The target is a DUF4397 domain-containing protein from Actinomycetota.

Target sequence: MTVHDPEDSPAPLPDGSYDVFVVNADDLPTAGGSTTALDLTIVSGEHRAETFALTAPVRLGEPTDLIGLPATLTIDAGAPSVRIDR

Starting antibody Fv, numbered sequentially along each chain: VH: QVQLVQSGGEVKKPGASVKVSCKASGYTFTDYRISWVRQAPGQGLEWMGWIYASDGKTNYEQKFQGRVTMTTDTSTGTAYMELRSLTSDDTAVYYCARERVVYDGLFSRYIMDVWGQGTTVTVSS VL: DIQLTQSPDSLAVSLGERATINCKSSQSNDPDKIVFPSIAWYQQKPGQPPKLLIYWDSTRFSGVPDRFSGSGSGTDFTLTISSLQAEDVAVYYCQQQPRRYYTFGGGTKVDIK

Predicted starting complex, target first:
Amino acid sequence: MTVHDPEDSPAPLPDGSYDVFVVNADDLPTAGGSTTALDLTIVSGEHRAETFALTAPVRLGEPTDLIGLPATLTIDAGAPSVRIDR
Amino acid sequence: QVQLVQSGGEVKKPGASVKVSCKASGYTFTDYRISWVRQAPGQGLEWMGWIYASDGKTNYEQKFQGRVTMTTDTSTGTAYMELRSLTSDDTAVYYCARERVVYDGLFSRYIMDVWGQGTTVTVSS
Amino acid sequence: DIQLTQSPDSLAVSLGERATINCKSSQSNDPDKIVFPSIAWYQQKPGQPPKLLIYWDSTRFSGVPDRFSGSGSGTDFTLTISSLQAEDVAVYYCQQQPRRYYTFGGGTKVDIK
Repeated sequence: MTVHDPEDSPAPLPDGSYDVFVVNADDLPTAGGSTTALDLTIVSGEHRAETFALTAPVRLGEPTDLIGLPATLTIDAGAPSVRIDR
Repeated sequence: QVQLVQSGGEVKKPGASVKVSCKASGYTFTDYRISWVRQAPGQGLEWMGWIYASDGKTNYEQKFQGRVTMTTDTSTGTAYMELRSLTSDDTAVYYCARERVVYDGLFSRYIMDVWGQGTTVTVSS
Repeated sequence: DIQLTQSPDSLAVSLGERATINCKSSQSNDPDKIVFPSIAWYQQKPGQPPKLLIYWDSTRFSGVPDRFSGSGSGTDFTLTISSLQAEDVAVYYCQQQPRRYYTFGGGTKVDIK
């Protein structure tokens, strides 16, 4: 995960809600258990087709059951959260 | 050189108010927000809230909602934090800190990259 | 609210040895909402304000010596000082910004053994 100075960075997502879907999911082991790496893509608006990665702090179920699911990305003060539609 | 210089220490009685100033220099004051963080003797750091210097919008930690008022004076580049209805539990060093945005792709976070020297407020009867 | 738990509360480490500080982020109480922790680490020496060391879990802030490293993911995060120096005696705080609010860990005091 690379962090850039404002001068070098692309524009971040404004605060709000974005429709996304799970492109890929993988289990990642940690010392405290398993986490889930998610690859997501935005499905509409100015940022349509933009892809990004987030790692959930818990196991979200079988990776193959997650791929293709719709979700909502919410940006609040720059911070992401995701609600997966099951 | 980015710098935050705070007002001097204060001794207050219970029930009074205190207003701490934080003078910014070395950067464009209205481009950043200012957080206030306090630290009681022998205790950890406690975030109180932030203010956007550009428009005065605030976000206060729930514990302080109703007792704290944060303001700015953009003509002097100064942030203020006023805490009302003081009790002995409010005895602490009060810090201001500049928040800067850092980015990673589509996401951002704020970091407190420059801190003031701290202002000791003592509340005693 | 998401809470940060640091361990240990204090440790004593010989000069030149490794110091390891742990920070654990609690989970959201909303079972349908996944949040993504991002940890910053601050150093505070006696009588001084805190200084930023690490942000985004593992990115060193400008001017921070490379003996300081951050690691971890999920809910478990670690600050490591690979070879403790005398000037590293301080209290270390982890910090998280889950939304609009900041949460600091309780601090870990590092002393020379």

All structures and outcomes here are computed predictions, and none comes from an experiment.

## Candidate 1: heavy-chain Y103H + F107Y + S108H

These substitutions all fall in CDR-H3. Heavy-chain Tyr103 rests against target Ser9 and Pro12, and heavy-chain Ser108 forms a backbone hydrogen bond with target Gly78. Heavy-chain Phe107 occupies a hydrophobic patch made of target Phe52, Leu54, Leu73, Ile75 and Pro80.

The combination is expected to reduce affinity, so the starting design remains the parent sequence. No reliable bound structure emerges. Burying a tyrosine hydroxyl among nonpolar side chains may be costly, but any of the substitutions could be responsible.

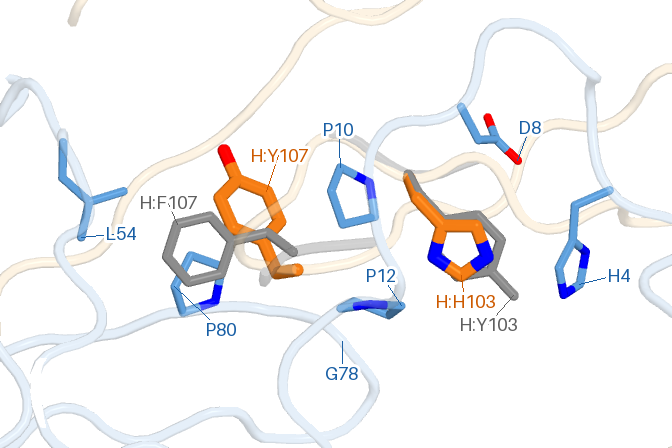
Heavy-chain F107Y and Y103H near target Pro12, Leu54 and Pro80, with old side chains in gray, new ones in orange and target residues in blue. Throughout, dashed lines are the polar contacts of just the one model drawn; some don't hold up in repeat predictions, and the text doesn't count them.

## Candidate 2: heavy-chain F107A

Alanine replaces the ring that contacts target Phe52, Leu54, Leu73, Ile75 and Pro80. Predicted affinity is essentially unchanged, and the parent sequence is kept.

Heavy-chain Ala107 reaches only target Pro80, but neighboring heavy-chain Leu106 picks up target Leu54, Ile75 and Pro80. The leucine probably compensates by covering part of the vacated patch.

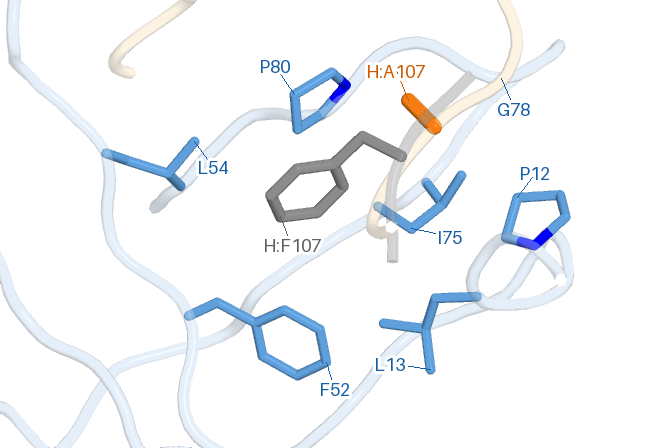
Heavy-chain F107A with target Phe52, Leu54, Ile75 and Pro80.

## Candidate 3: heavy-chain F107W

The same phenylalanine, seated in the patch around target Phe52 and Ile75, becomes tryptophan. This is expected to reduce affinity and is not adopted.

The antibody cannot be placed on the target with confidence. Since alanine is tolerated, the patch may cope with a smaller side chain more easily than with a bulky indole.

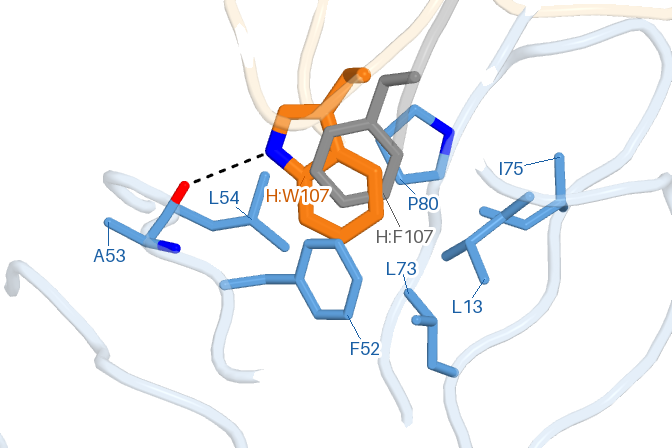
Heavy-chain F107W with target Phe52, Leu54, Leu73 and Ile75.

## Candidate 4: light-chain I34L

In CDR-L1, Ile34 touches target Ala56, Leu60 and Ile84 and shares a backbone hydrogen bond with target Val82. With leucine here, affinity is expected to stay about level, and the parent sequence stands.

Light-chain Leu34 keeps the backbone bond and lies against target Leu54, Leu60 and Val82, while nearby hydrophobic contacts rearrange. Similar nonpolar volume seems to make this an even trade.

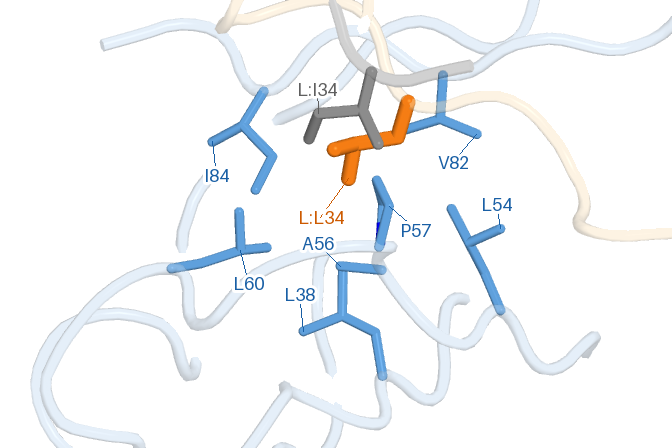
Light-chain I34L with target Leu54, Leu60, Val82 and Ile84.

## Candidate 5: heavy-chain L106Y + light-chain D30R + I34R

Heavy-chain Leu106, in CDR-H3, contacts target Leu13, Glu50 and Phe52 and bonds to the Leu13 backbone. Light-chain Asp30, in CDR-L1, forms a salt bridge with target Arg83, and light-chain Ile34 sits among target Ala56, Leu60 and Ile84.

Reduced affinity is predicted, and the set is dropped. The new contacts are too uncertain to describe. Arginine could repel target Arg83 from one position and bury a charge at the other, though the tyrosine may also contribute.

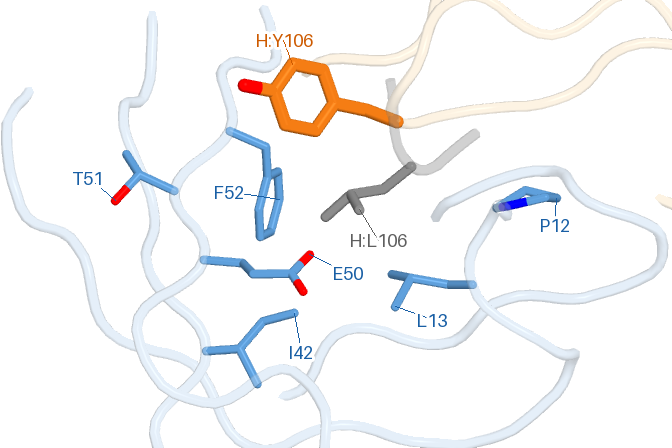
Heavy-chain L106Y, overlaid on the parent's pose, with target Leu13, Glu50 and Phe52.

## Candidate 6: light-chain F36L + Y55V + R99Q

Phe36 of CDR-L1 spans target Leu54 to Ala56 and Pro80 to Val82. Framework Tyr55 touches target Val3, while Arg99 of CDR-L3 only grazes target Asp76, Ala77 and Ala79.

The expected effect on affinity is negligible, so nothing is carried forward. Light-chain Leu36 retains target Leu54 and Pro80, light-chain Val55 still reaches target Val3, and light-chain Gln99 stays peripheral. The smaller hydrophobic residues apparently preserve enough packing, perhaps helped by new heavy-chain contacts with target Glu7, Leu13 and Ile42.

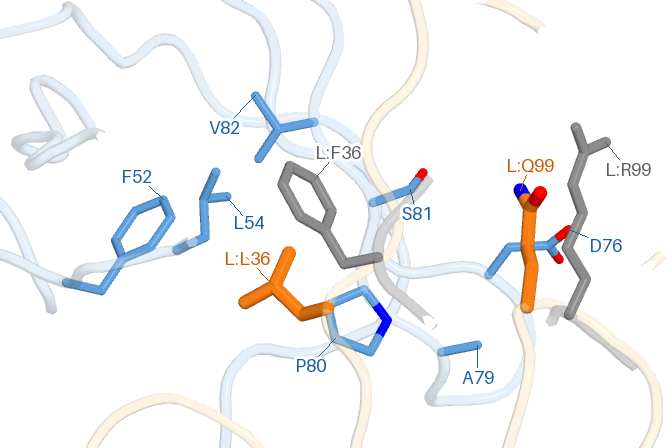
Light-chain F36L and R99Q with target Leu54, Asp76, Ala79 and Pro80.

## Candidate 7: light-chain F36L

This time the only substitution is at the ring spanning the target strands around Leu54 and Pro80. Affinity is predicted to hold steady, and the parent sequence is retained.

The antibody shifts on the target. Light-chain Leu36 contacts target Phe52, Leu54, Pro80 and Ser81 and gains a backbone hydrogen bond to Pro80, suggesting that an aliphatic side chain can stand in for the ring.

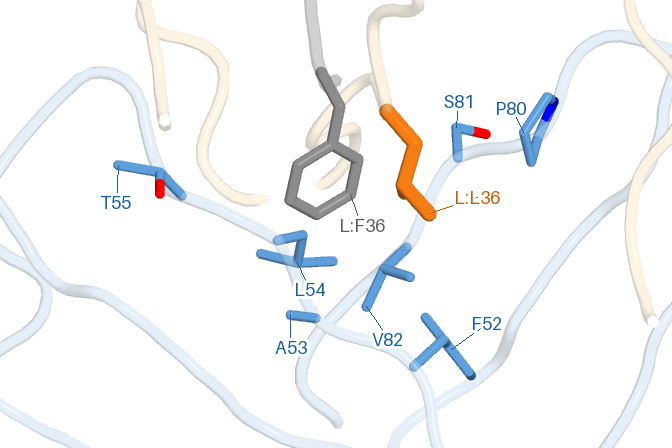
Light-chain F36L with target Phe52, Leu54, Pro80 and Ser81.

## Candidate 8: heavy-chain L106R

Arginine replaces the leucine lying against target Leu13, Glu50 and Phe52. The substitution is expected to enhance affinity, and this candidate becomes the parent sequence.

Heavy-chain Arg106 keeps the packing and backbone bond with target Leu13. It gives up target Phe52 but adds a salt bridge to Glu50 and a hydrogen bond to the Ala11 backbone. The likely advantage is that its long stem still packs while its charged tip engages polar groups that leucine cannot.

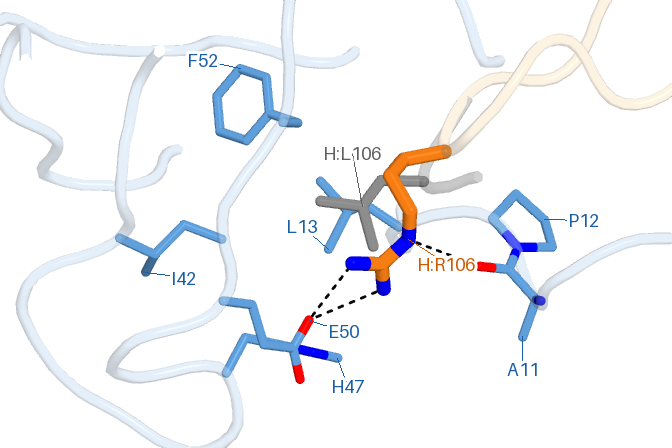
Heavy-chain L106R with target Ala11, Leu13, Glu50 and Phe52.

## Candidate 9: light-chain D30G

The aspartate paired with target Arg83 becomes glycine. A large reduction in affinity is expected, so the aspartate stays.

Light-chain Gly30 makes no lasting contact with the target. Loss of the salt bridge is the simplest explanation, and glycine may also loosen the loop.

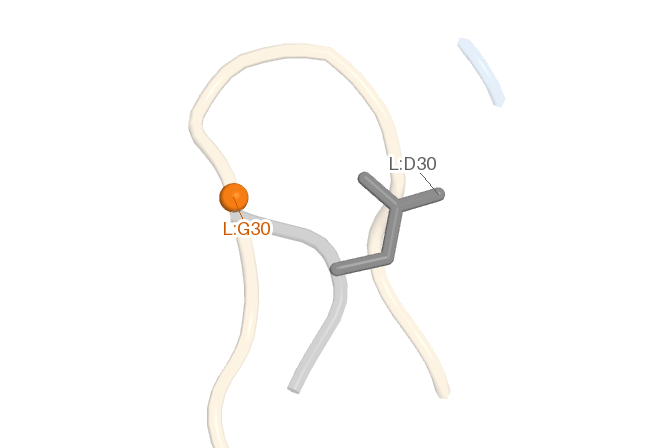
Light-chain D30G, with the parent overlaid on the new pose and no target residue near enough to draw.

## Candidate 10: light-chain F36S

Serine takes the place of the phenylalanine covering target Leu54 to Ala56 and Pro80 to Val82. It is expected to reduce affinity sharply and is discarded.

The prediction settles on no dependable binding arrangement. Given that leucine is tolerated in the earlier parent sequence, this position probably needs hydrophobic bulk, which a small polar residue cannot supply.

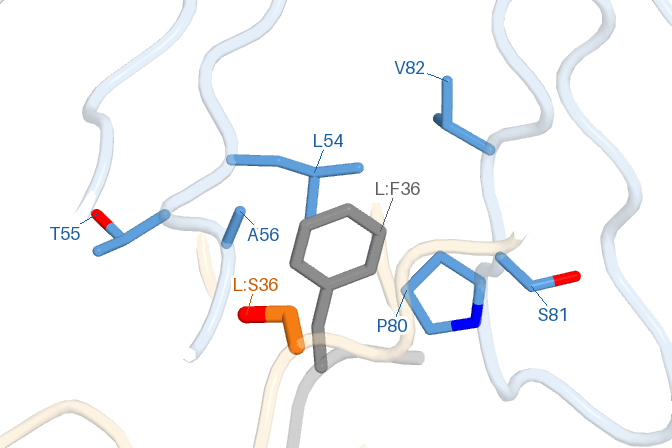
Light-chain F36S with target Leu54, Ala56, Pro80 and Val82.

## Candidate 11: heavy-chain S108G + I111L + light-chain I34L

Heavy-chain Ser108 bonds to the backbone of target Gly78, while heavy-chain Ile111, also in CDR-H3, has no persistent target contact. Light-chain Ile34 meets target Ala56, Leu60 and Ile84. Together the substitutions are expected to reduce affinity, leaving the parent sequence in place.

Backbone bonds to target Gly78 and Val82 survive, and heavy-chain Leu111 remains off the interface. Light-chain Leu34 packs only against target Leu60, although light-chain Asp32 gains bonds to target Ile84 and Arg86. Thinner packing or glycine's flexibility might outweigh those gains, but the contacts give no clear answer.

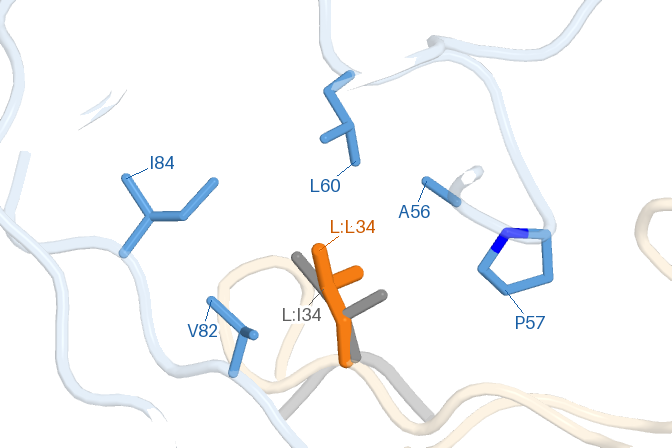
Light-chain I34L with target Ala56, Leu60, Val82 and Ile84.

## Candidate 12: light-chain R99G

This CDR-L3 arginine, which only brushes target Ala79, becomes glycine. The change is expected to enhance affinity greatly and joins the parent sequence.

Light-chain Gly99 makes only marginal contact with target Asp76 and Ala79, and light-chain Ile34 adds packing against target Val82. These small differences do not explain so large an effect. Glycine may relieve crowding or allow a more favorable loop shape, which would fit the lack of gain from the combination containing glutamine here.

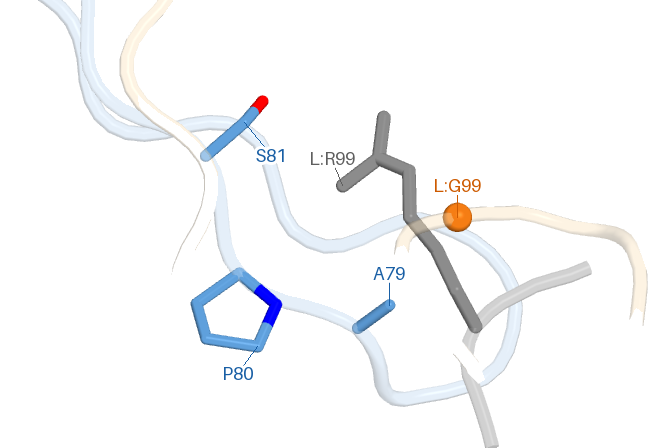
Light-chain R99G with target Ala79, Pro80 and Ser81.

## Candidate 13: heavy-chain S108T

In the current parent sequence, this serine lies just within reach of target Pro12 and Gly78. Threonine, which adds a methyl group, is expected to reduce affinity and is not kept.

Heavy-chain Thr108 presses against target Pro12, while light-chain Asp32 loses contact with target Arg83. The branched side chain may disturb how the antibody sits, though that link is uncertain.

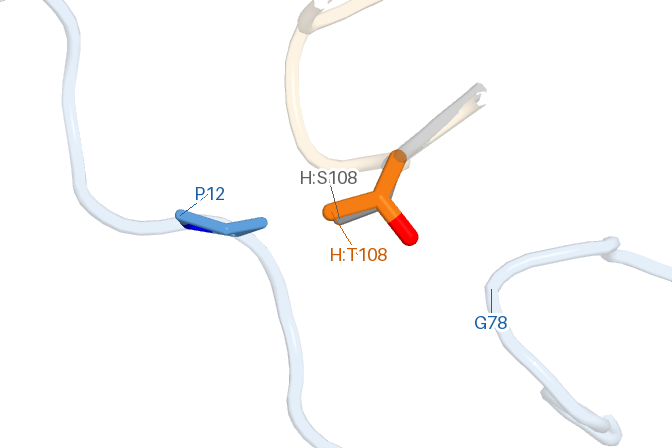
Heavy-chain S108T with target Pro12 and Gly78.

## Candidate 14: heavy-chain E99L + light-chain D32N + K33F

Heavy-chain Glu99, in CDR-H3, has no stable contact with the target. In CDR-L1, Asp32 touches target Arg83 and light-chain Lys33 touches target Ser81. Enhanced affinity is predicted, and all three substitutions enter the parent sequence.

Light-chain Asn32 forms a backbone hydrogen bond with target Ile84 and both packs against and hydrogen-bonds to target Arg86. Light-chain Phe33 lies across target Ser81 and Arg83. Heavy-chain Leu99 stays off the interface, but heavy-chain Ser108 and Arg109 regain their contacts with target Gly78 and Ala79, respectively. A closer fit along the target's last strand is a plausible cause, although no single substitution can be credited.

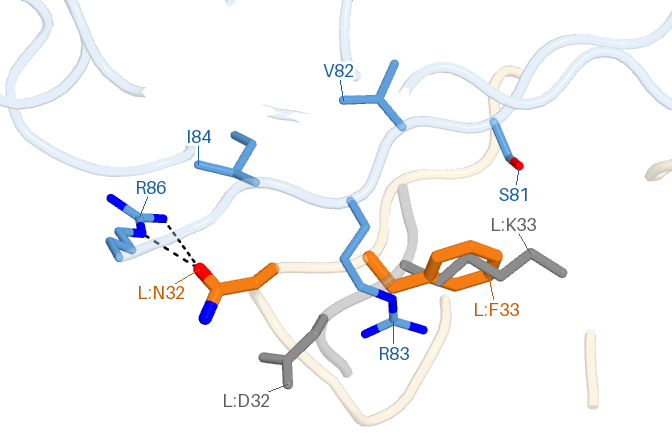
Light-chain D32N and K33F with target Ser81, Arg83, Ile84 and Arg86.

## Candidate 15: heavy-chain V101A + R106T + light-chain Q97R

Heavy-chain Val101, in CDR-H3, makes no consistent target contact, whereas heavy-chain Arg106 engages target Pro10, Ala11, Leu13 and Glu50. Light-chain Gln97, in CDR-L3, hydrogen-bonds to the backbone of target Ala77. This set is expected to reduce affinity greatly, and the parent sequence is kept.

Heavy-chain Thr106 holds target Leu13 and touches Phe52, but the Glu50 salt bridge and Ala11 bond disappear. Heavy-chain Ala101 remains out of contact, and CDR-H3 lets go of target Gly78 and Ala79. Light-chain Arg97 bonds to the backbone of target Asp76 and Ala77. The lost interactions probably outweigh the new ones, though the substitutions are not tested separately.

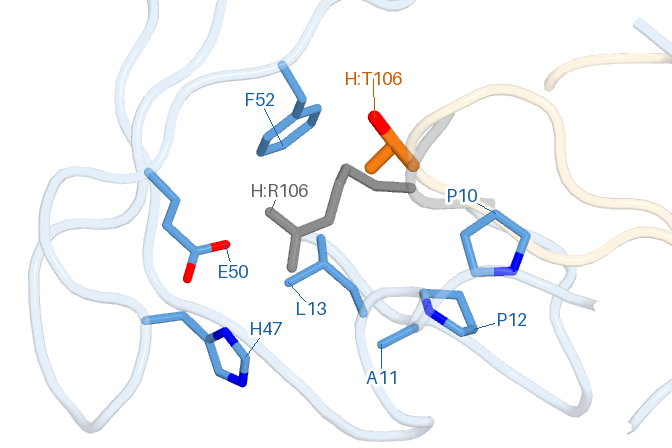
Heavy-chain R106T with target Ala11, Leu13, Glu50 and Phe52.

## What the predictions favor

The best design overall is candidate 14, carrying heavy-chain E99L + L106R and light-chain D32N + K33F + R99G. Relative to the start, these substitutions are expected to enhance affinity greatly, and the interface is modelled with confidence.

Final sequence: VH: QVQLVQSGGEVKKPGASVKVSCKASGYTFTDYRISWVRQAPGQGLEWMGWIYASDGKTNYEQKFQGRVTMTTDTSTGTAYMELRSLTSDDTAVYYCARLRVVYDGRFSRYIMDVWGQGTTVTVSS VL: DIQLTQSPDSLAVSLGERATINCKSSQSNDPNFIVFPSIAWYQQKPGQPPKLLIYWDSTRFSGVPDRFSGSGSGTDFTLTISSLQAEDVAVYYCQQQPGRYYTFGGGTKVDIK

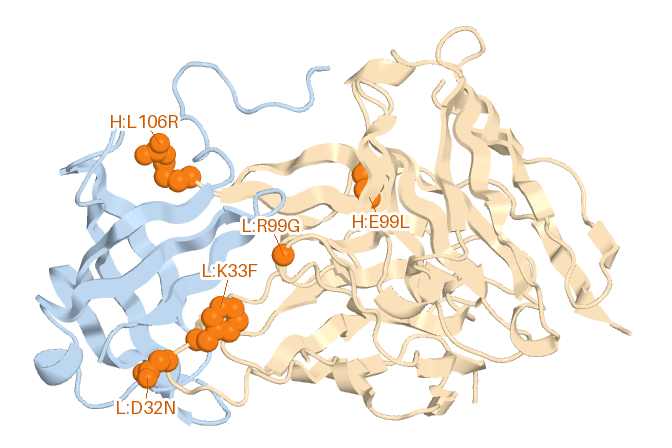
The final complex, with the target in pale blue, the antibody in pale orange and side chains that differ from the start as orange spheres.

The predictions favor a binder that pairs with the target's charges: heavy-chain Arg106 with target Glu50, and light-chain Asp30 with target Arg83. Light-chain Arg100 also bridges to target Asp76, although it is never varied.

The target's nonpolar strand surfaces suit phenylalanine or leucine at light-chain position 36 and isoleucine at light-chain position 34, where leucine alone is neutral. Heavy-chain Phe107 covers the patch around target Ile75, with alanine tolerated when tested beside heavy-chain Leu106. Around this core, the predictions favor light-chain Gly99, heavy-chain Ser108 and, as a group, light-chain Asn32 and Phe33 with heavy-chain Leu99.

They argue against removing the charge at light-chain position 30, placing a small polar residue at light-chain position 36, or enlarging heavy-chain positions 107 and 108. Arginine at light-chain positions 30 and 34 and threonine at heavy-chain position 106 also look unfavorable, on evidence from combinations only.